# Substitutions in a minibinder against a streptococcal LXG protein

The target is an LXG domain-containing protein from Streptococcus.

Target sequence: MSDEYLLSCITNSREKLAKYKRVRNTIMSHNLHTQRSLSGLQSYIEHCQKVIDRIDSQDGYGYLANFRDKLADDIKVLKDYRNFVKDSNASFVDLYQTLNAKIGNLNASIANYKSMYNDGKPVWEWVW

Starting binder sequence: SEEAEEEAEAFIAFLEEAIGLNVRLRAKKEIASLMGEDEDEEEEKIEEYERLIFDIVKDRLTRFVEENSGGDGESVEVLRALLDRYIRLLKQ

Modelled complex:
């Protein structure tokens, strides 16, 4: 392999490494690298459901029908939101793990390219 | 009443969590940008949920204020402060 090719490989790998590290650090700064509890949202959904169940058990009080129906619609929205957030967090956990693997592989590749470039050269010509 | 206090507590807990969840959803856009990806469909979905949650919060706060207009002003002030934080997050 030519020295020019090896230097290009090192440069390109370092650029990818910096990008992956930046993405990983951003994921970590938002605490997206672990799956998080949604206990507050779940508790509110459960409270709203209790209210609906109480109204329904009192058997057809028409004055509460509009309130009850609106609350049921809101619960559906909240459940969809909970699922969306949960799935989004799971995707970021997966991305985090993938990025760690890619970072490791790039570090190894860079070490190999540097070894190949430096072989047979005096130390003052080495890539560090 | 006891039921009103129970609803306020559940709503406060939900609103505090919704603020944190919204911040995390907006990080998705930042991360996609860093990856060189710009998924307009995903951004629209996040914005749709922001609108839907805002409407729910607004409706619940309005009803709570109306039901407690002559009651405990401290609970109303806590909810108003949380709504202000949520609005500021939506404006970022």
């Amino acid at each position: 392999m030519s020295d020019e090719y090896l230097l290009s490989c090192i440069t390109n790998s370092r650029e990818k490494l910096a990008k992956y590290k930046r993405v990983r650090n951003t994921i970590m700064s938002h605490n997206l690298h672990t799956q998080r509890s949604l206990s507050g949202l779940q508790s509110y959904i459960e409270h709203c459901q209790k209210v609906i169940d109480r109204i329904d058990s009192q058997d057809g009080y028409g004055y509460l029908a509009n309130f009850r129906d609106k609350l049921a619609d809101d619960i559906k929205v909240l459940k969809d939101y909970r699922n969306f957030v949960k799935d989004s967090n799971a995707s970021f956990v997966d991305l985090y793990q993938t990025l760690n693997a890619k970072i490791g592989n790039l570090n190894a590749s860079i070490a190999n390219y540097k070894s190949m470039y430096n072989d047979g050269k005096p130390v003052w010509e080495w890539v560090w | 009443s006891e039921e009103a206090e129970e609803e306020a507590e559940a709503f406060i807990a939900f609103l505090e969590e919704a603020i944190g969840l919204n911040v995390r959803l907006r990080a998705k856009k930042e991360i996609a940008s860093l990856m060189g990806e710009d998924e307009d469909e995903e951004e629209e979905k996040i914005e749709e949920y922001e609108r839907l949650i805002f409407d729910i919060v607004k409706d619940r706060l309005t009803r709570f204020v109306e039901e407690n207009s002559g009651g405990d002003g401290e609970s109303v002030e806590v909810l108003r402060a949380l709504l202000d934080r949520y609005i500021r997050l939506l404006k970022q």

All structures and outcomes described here are computed predictions, and none comes from an experiment.

## 1. E30R

Binder Glu30, in helix 1, rests against target Thr26 and hydrogen-bonds to target His30. What does reversing its charge with E30R do?

The prediction is essentially unchanged, so the starting sequence remains the working design. Arg30 only grazes His30, which suggests that the original hydrogen bond is dispensable.

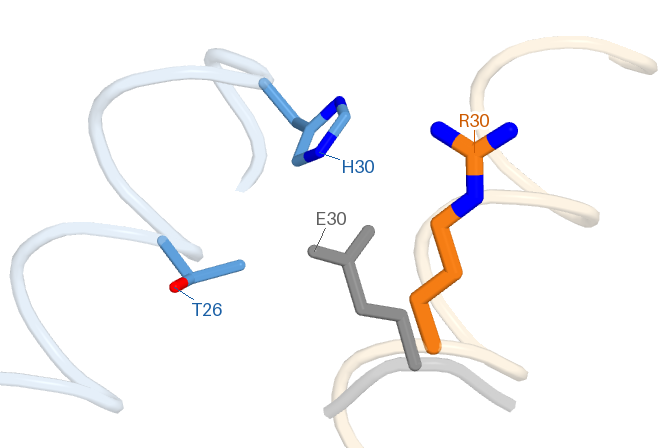
E30R beside target Thr26 and His30, with the old side chain gray, the new one orange and target residues blue. Dashes in these pictures mark polar contacts in a single prediction; the description keeps to bonds found in a majority of the models.

## 2. E30A and K45A

While binder Glu30 meets target Thr26 and His30, binder Lys45 in helix 2 lies against target Phe84. What if both become alanine?

The modelled interface deteriorates sharply, and the pair is dropped. No reliable pose emerges. Trimming both side chains may remove too much contact surface, but neither substitution can be blamed alone.

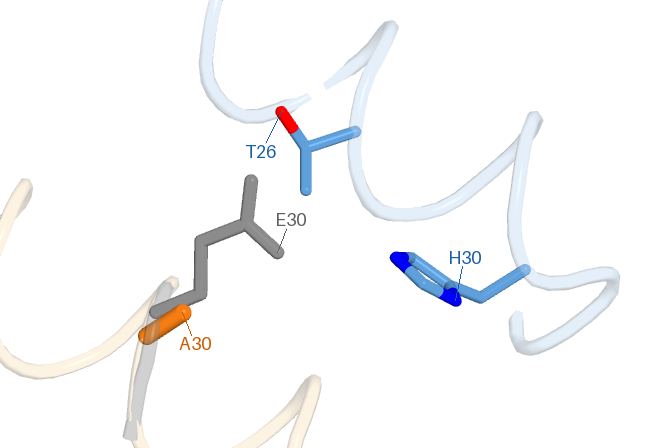
E30A with target Thr26 and His30.

## 3. R60I

In binder helix 2, Arg60 hydrogen-bonds to target Tyr44. How does the nonpolar substitution R60I fare?

It comes out behind in the prediction, so Arg60 stays. The binder's placement is too uncertain to read contacts from. Isoleucine's side chain cannot form hydrogen bonds, so the loss of that polar link is a plausible cause.

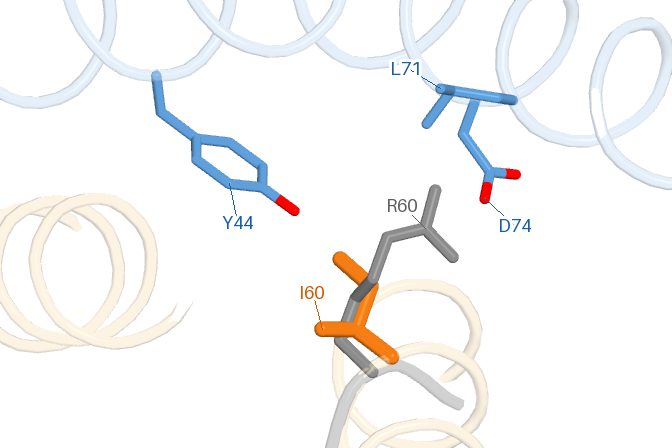
R60I near target Tyr44, Leu71 and Asp74.

## 4. F14Y and N22M

In binder helix 1, Phe14 nestles among target Leu41, Tyr44 and Leu78, while binder Asn22 just brushes target Tyr81. What follows from F14Y with N22M?

The calculation disfavors the pair, which is set aside. Both positions keep their neighbors, though binder Glu3 loses its salt bridge to target Arg54. Tyrosine's hydroxyl may sit poorly in a nonpolar pocket, but the contacts do not settle the cause.

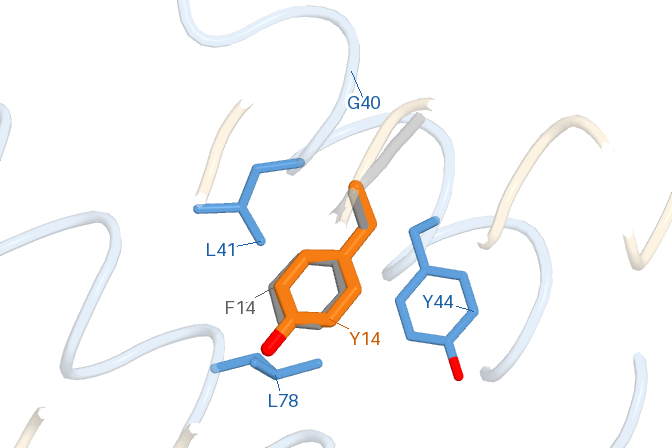
F14Y among target Gly40, Leu41, Tyr44 and Leu78.

## 5. E3S

Near the binder's N-terminus, Glu3 forms a salt bridge with target Arg54. Does E3S, which shortens the side chain and removes its charge, make a difference?

The modelled interface holds about level, and Glu3 is retained. Ser3 hardly reaches Arg54, so this salt bridge appears to contribute little. Its loss is therefore an unlikely explanation for trial 4.

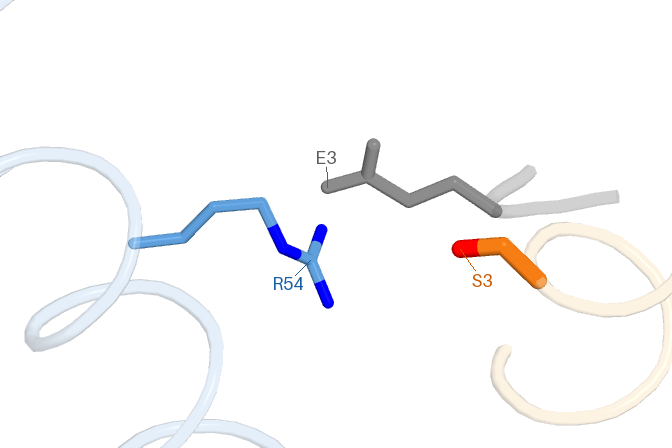
E3S beside target Arg54.

## 6. I56Y

Binder Ile56, in helix 2, fits against target Asp74, Val77 and Leu78. What happens when I56Y puts an aromatic ring there?

The variant falls far behind in the prediction and is discarded. It has no dependable pose, so the reason is an inference: a space that suits isoleucine probably cannot hold the bulkier tyrosine.

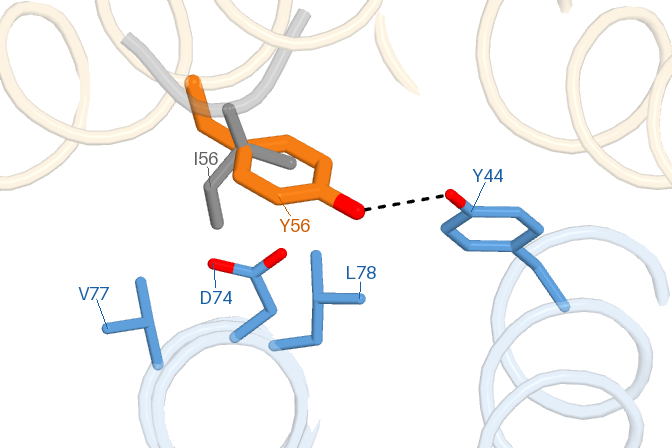
I56Y with target Tyr44, Asp74, Val77 and Leu78.

## 7. L34M

Toward the end of binder helix 1, Leu34 touches target Arg22, Val23 and Thr26. How does the unbranched side chain introduced by L34M compare?

The modelled interface improves, and L34M enters the working design. Met34 touches the same residues, so new partners do not explain the gain. Its longer, more flexible chain may simply follow the surface of the target helix more closely.

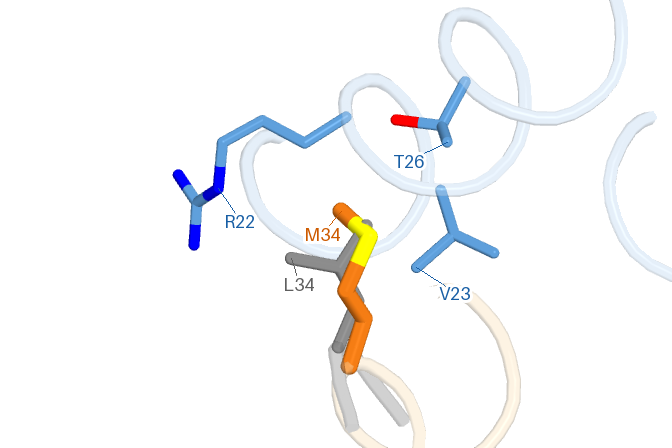
L34M against target Arg22, Val23 and Thr26.

## 8. E7R and L21M

Both positions lie in binder helix 1, where Glu7 meets target His47 and Leu21 meets target Leu38 and Tyr81. What comes of lengthening them with E7R and L21M?

The pair comes out behind in the prediction and is not kept. Arg7 additionally reaches target Val51, and Met21 adds target Leu41 and Val85, while binder Lys28 loses a hydrogen bond to target Ser88. Touching more residues evidently need not mean fitting better.

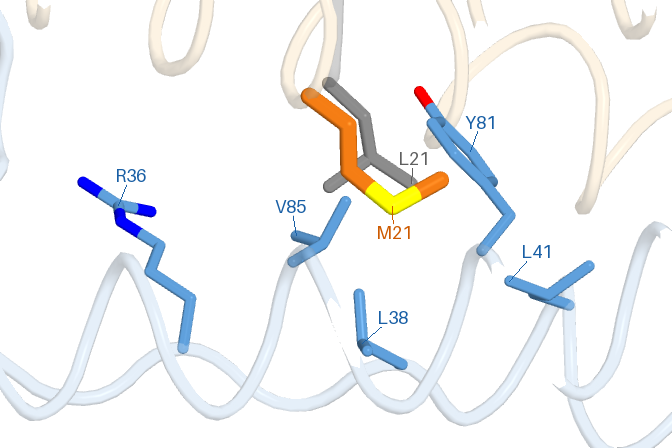
L21M among target Arg36, Leu38, Leu41, Tyr81 and Val85.

## 9. E7K and R24V

Binder Arg24, in helix 1, hydrogen-bonds to the backbone of target His30 and Asn31 and lies against target Leu32 and the similarly charged Arg36. What is the effect of R24V, together with E7K beside target His47?

The calculation disfavors this combination, leaving the working design as it is. Lys7 scarcely meets His47, and Val24 touches target Leu32 and Val85 without the backbone hydrogen bonds. Losing those may outweigh any relief from charge repulsion, although a positive residue at binder position 7 also features in trial 8.

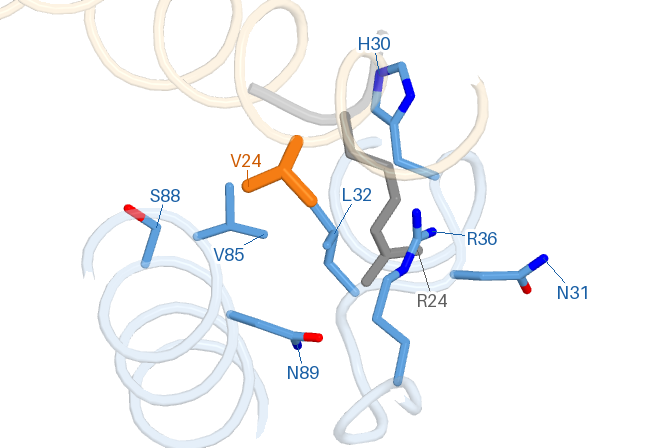
R24V with target His30, Asn31, Leu32, Arg36, Val85, Ser88 and Asn89.

## 10. F11I and L25I

Along binder helix 1, Phe11 leans on target Tyr44, and Leu25 on target Tyr81, Phe84 and Val85. How does isoleucine serve at both positions?

The modelled interface deteriorates, so neither substitution is adopted. Ile11 still meets Tyr44, but Ile25 only skims Tyr81 and Phe84. Branching closer to the backbone may shorten its reach, and the missing ring at position 11 could also matter.

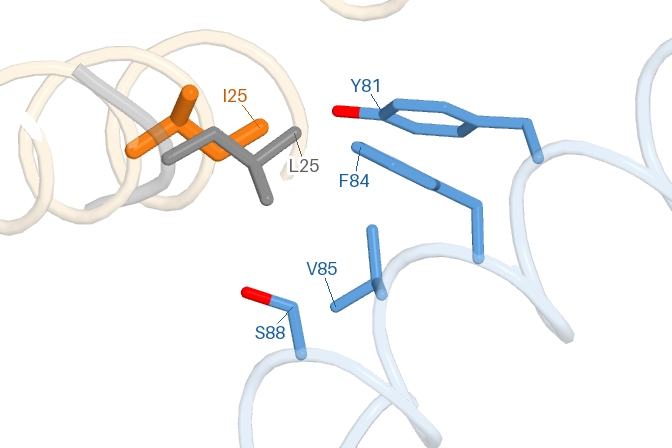
L25I near target Tyr81, Phe84, Val85 and Ser88.

## 11. L25E and R60K

L25E puts an acid where binder Leu25 meets target Tyr81, Phe84 and Val85. R60K keeps the positive charge where binder Arg60 bonds to target Tyr44. Where does that leave the design?

It is strongly disfavored by the calculation and goes no further. No trustworthy arrangement of the complex is found. Burying a charge against nonpolar side chains is a likely cost, though lysine may also fail to reproduce arginine's hydrogen bond.

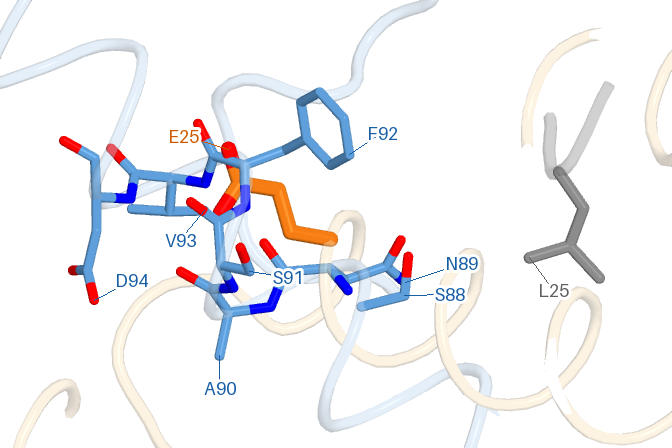
L25E overlaid on the earlier design's pose, with target residues Ser88 through Asp94.

## 12. I31L

Binder Ile31, in helix 1, sits among target Thr26, Ile27 and Phe92. Does I31L, a swap between isomers, change anything?

It comes out behind in the prediction, and Ile31 stays. Leu31 keeps those neighbors and adds target Val23. Binder Lys28 loses its hydrogen bond to target Ser88, while binder Arg24 gains one to target Asn89. These shifts offer no clear explanation, but side-chain shape seems to matter here.

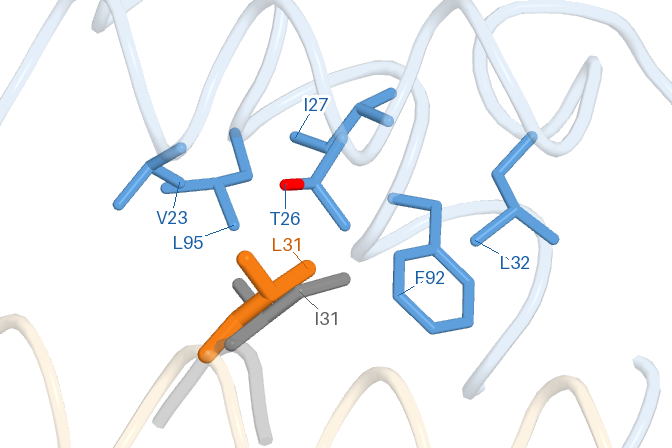
I31L among target Val23, Thr26, Ile27, Leu32, Phe92 and Leu95.

## 13. Y49F and R60H

In binder helix 2, Tyr49 lies against target Asp80, Tyr81 and Phe84, and Arg60 hydrogen-bonds to target Tyr44. What do Y49F and R60H do together?

The calculation favors them, and both join L34M in the working design. Phe49 keeps the same neighbors without a hydroxyl. His60 rests against Tyr44 and hydrogen-bonds to both it and target Asp74. A compact polar ring may suit this site, where isoleucine offers no hydrogen bond, but the credit cannot be divided between the substitutions.

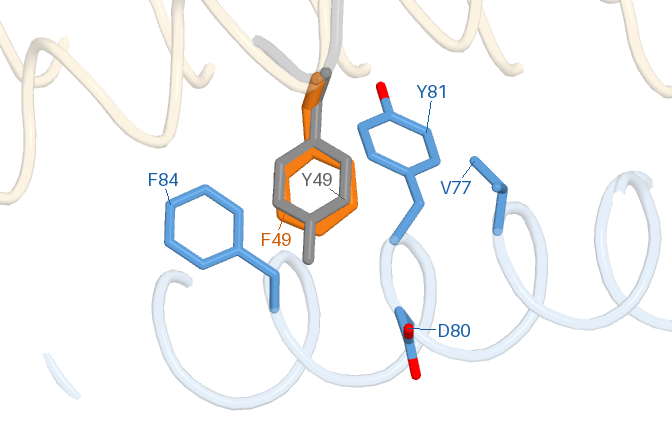
Y49F with target Val77, Asp80, Tyr81 and Phe84.

## 14. A27L and D59R

Binder Ala27, in helix 1, touches target His30, and binder Asp59, in helix 2, forms a salt bridge with target Lys70. What happens when A27L adds bulk and D59R reverses the charge?

The modelled interface improves, and both substitutions are carried forward. Leu27 spans target His30 and Leu32. Arg59 lies along Lys70 despite their like charges and forms a salt bridge with target Asp74. Added nonpolar contact, the new charge pairing or accompanying shifts elsewhere could be responsible.

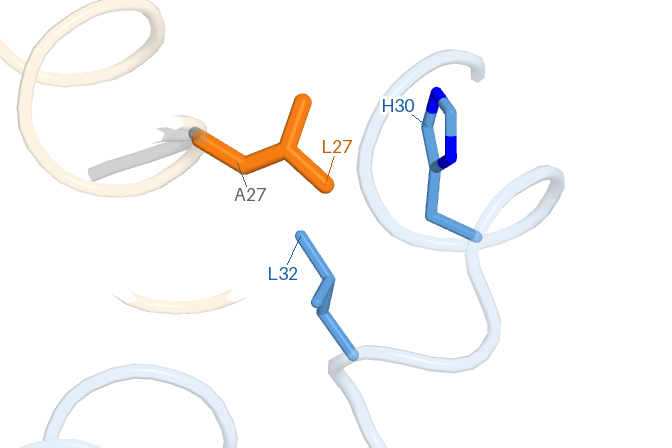
A27L beside target His30 and Leu32.

## 15. R63D

Binder Arg63, in helix 2, lies against target Phe67. How does the short, acidic side chain of R63D compare?

The two designs are about even in the prediction, so Arg63 remains. Asp63 makes only glancing contact with Phe67, suggesting that this edge of the interface carries little weight.

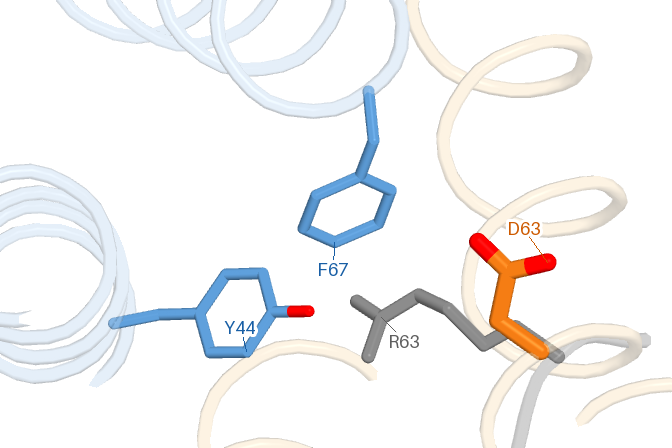
R63D near target Tyr44 and Phe67.

## 16. M35L

At the end of binder helix 1, Met35 touches target Tyr20, Val23 and Leu99. What does M35L bring?

The calculation shows no real preference, and Met35 is kept. Leu35 holds on to Tyr20 and Val23 and trades Leu99 for target Leu95. Either nonpolar side chain seems able to cover this patch.

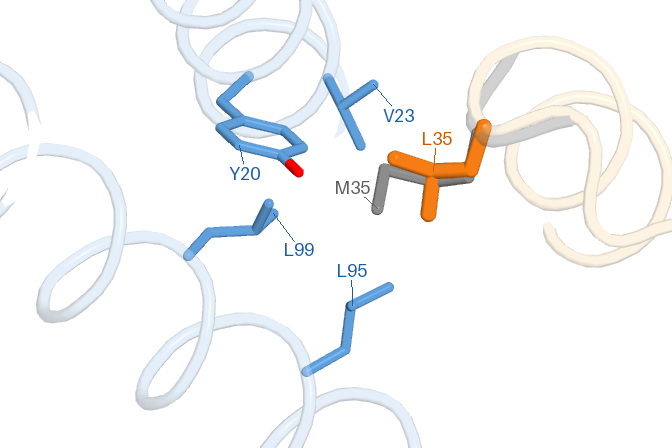
M35L with target Tyr20, Val23, Leu95 and Leu99.

## 17. F14Y and L25D

Binder Phe14 sits among target Leu41, Tyr44 and Leu78, and binder Leu25 now rests on target Phe84. What results from making both more polar with F14Y and L25D?

The modelled interface deteriorates severely, and the pair is rejected. The binder cannot be placed with confidence. The drop is larger than with F14Y in trial 4 and resembles trial 11, which casts suspicion on an acid at position 25, although no trial isolates it.

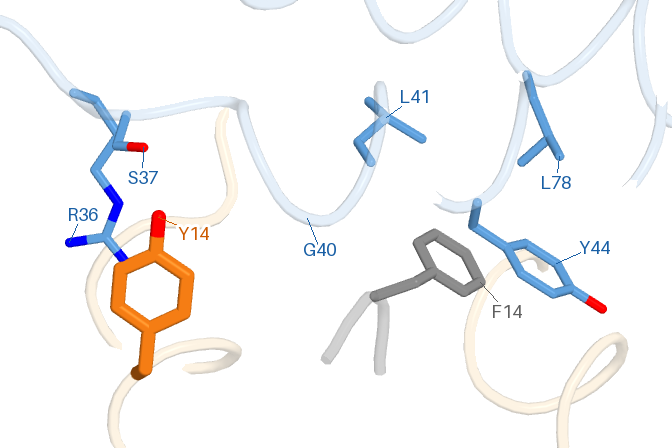
F14Y overlaid on the earlier design's pose, with target Arg36, Ser37, Gly40, Leu41, Tyr44 and Leu78.

## 18. E17N and V78R

Binder Glu17, in helix 1, hydrogen-bonds to the backbone of target Ser39, Gly40 and Leu41. Binder Val78, in helix 3, has no lasting contact with the target. How do E17N and V78R fare?

The prediction barely moves, and the working design stands. Asn17 bonds to the backbone of target Ser37, Gly40 and Leu41, while Arg78 finds no steady partner. Hydrogen bonding may matter more than charge at position 17.

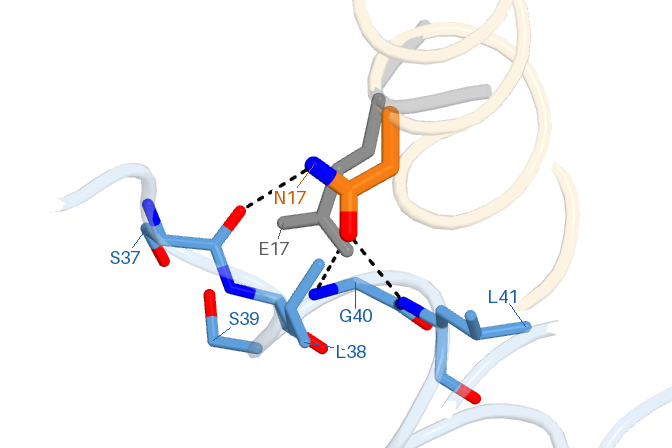
E17N beside target Ser37, Leu38, Ser39, Gly40 and Leu41.

## What this target wants from a binder

The best design comes from trial 14 and carries A27L, L34M, Y49F, D59R and R60H. It comes out far ahead of the start in the prediction, with a confidently modelled interface.

Final binder sequence: SEEAEEEAEAFIAFLEEAIGLNVRLRLKKEIASMMGEDEDEEEEKIEEFERLIFDIVKRHLTRFVEENSGGDGESVEVLRALLDRYIRLLKQ

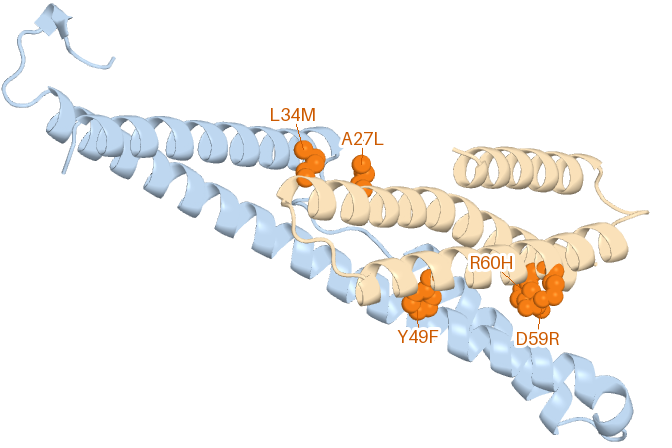
The final complex, with the target pale blue, the binder pale orange and side chains that differ from the start as orange spheres.

The predictions favor a nonpolar face across binder helices 1 and 2. It places Phe11 and Phe14 at target Tyr44; Leu21, Leu25 and Phe49 around target Tyr81 and Phe84; and Ile56 at target Val77 and Leu78. Single substitutions favor isoleucine over leucine at binder position 31 and methionine over leucine at 34, while 35 accepts methionine or leucine.

Around that face, the favored design hydrogen-bonds to the target backbone through binder positions 17 and 24, and engages target Asp74 through Arg59 and His60. Those last two residues, like binder Leu27 and Phe49, are supported only as parts of paired substitutions. Binder positions 3, 30 and 63 each tolerate the single substitution tried.

The predictions argue against tyrosine at binder position 56 and isoleucine at 60. Less certainly, since the evidence comes from pairs, they discourage an acid at 25, tyrosine at 14, a positive charge at 7, and alanine at both 30 and 45.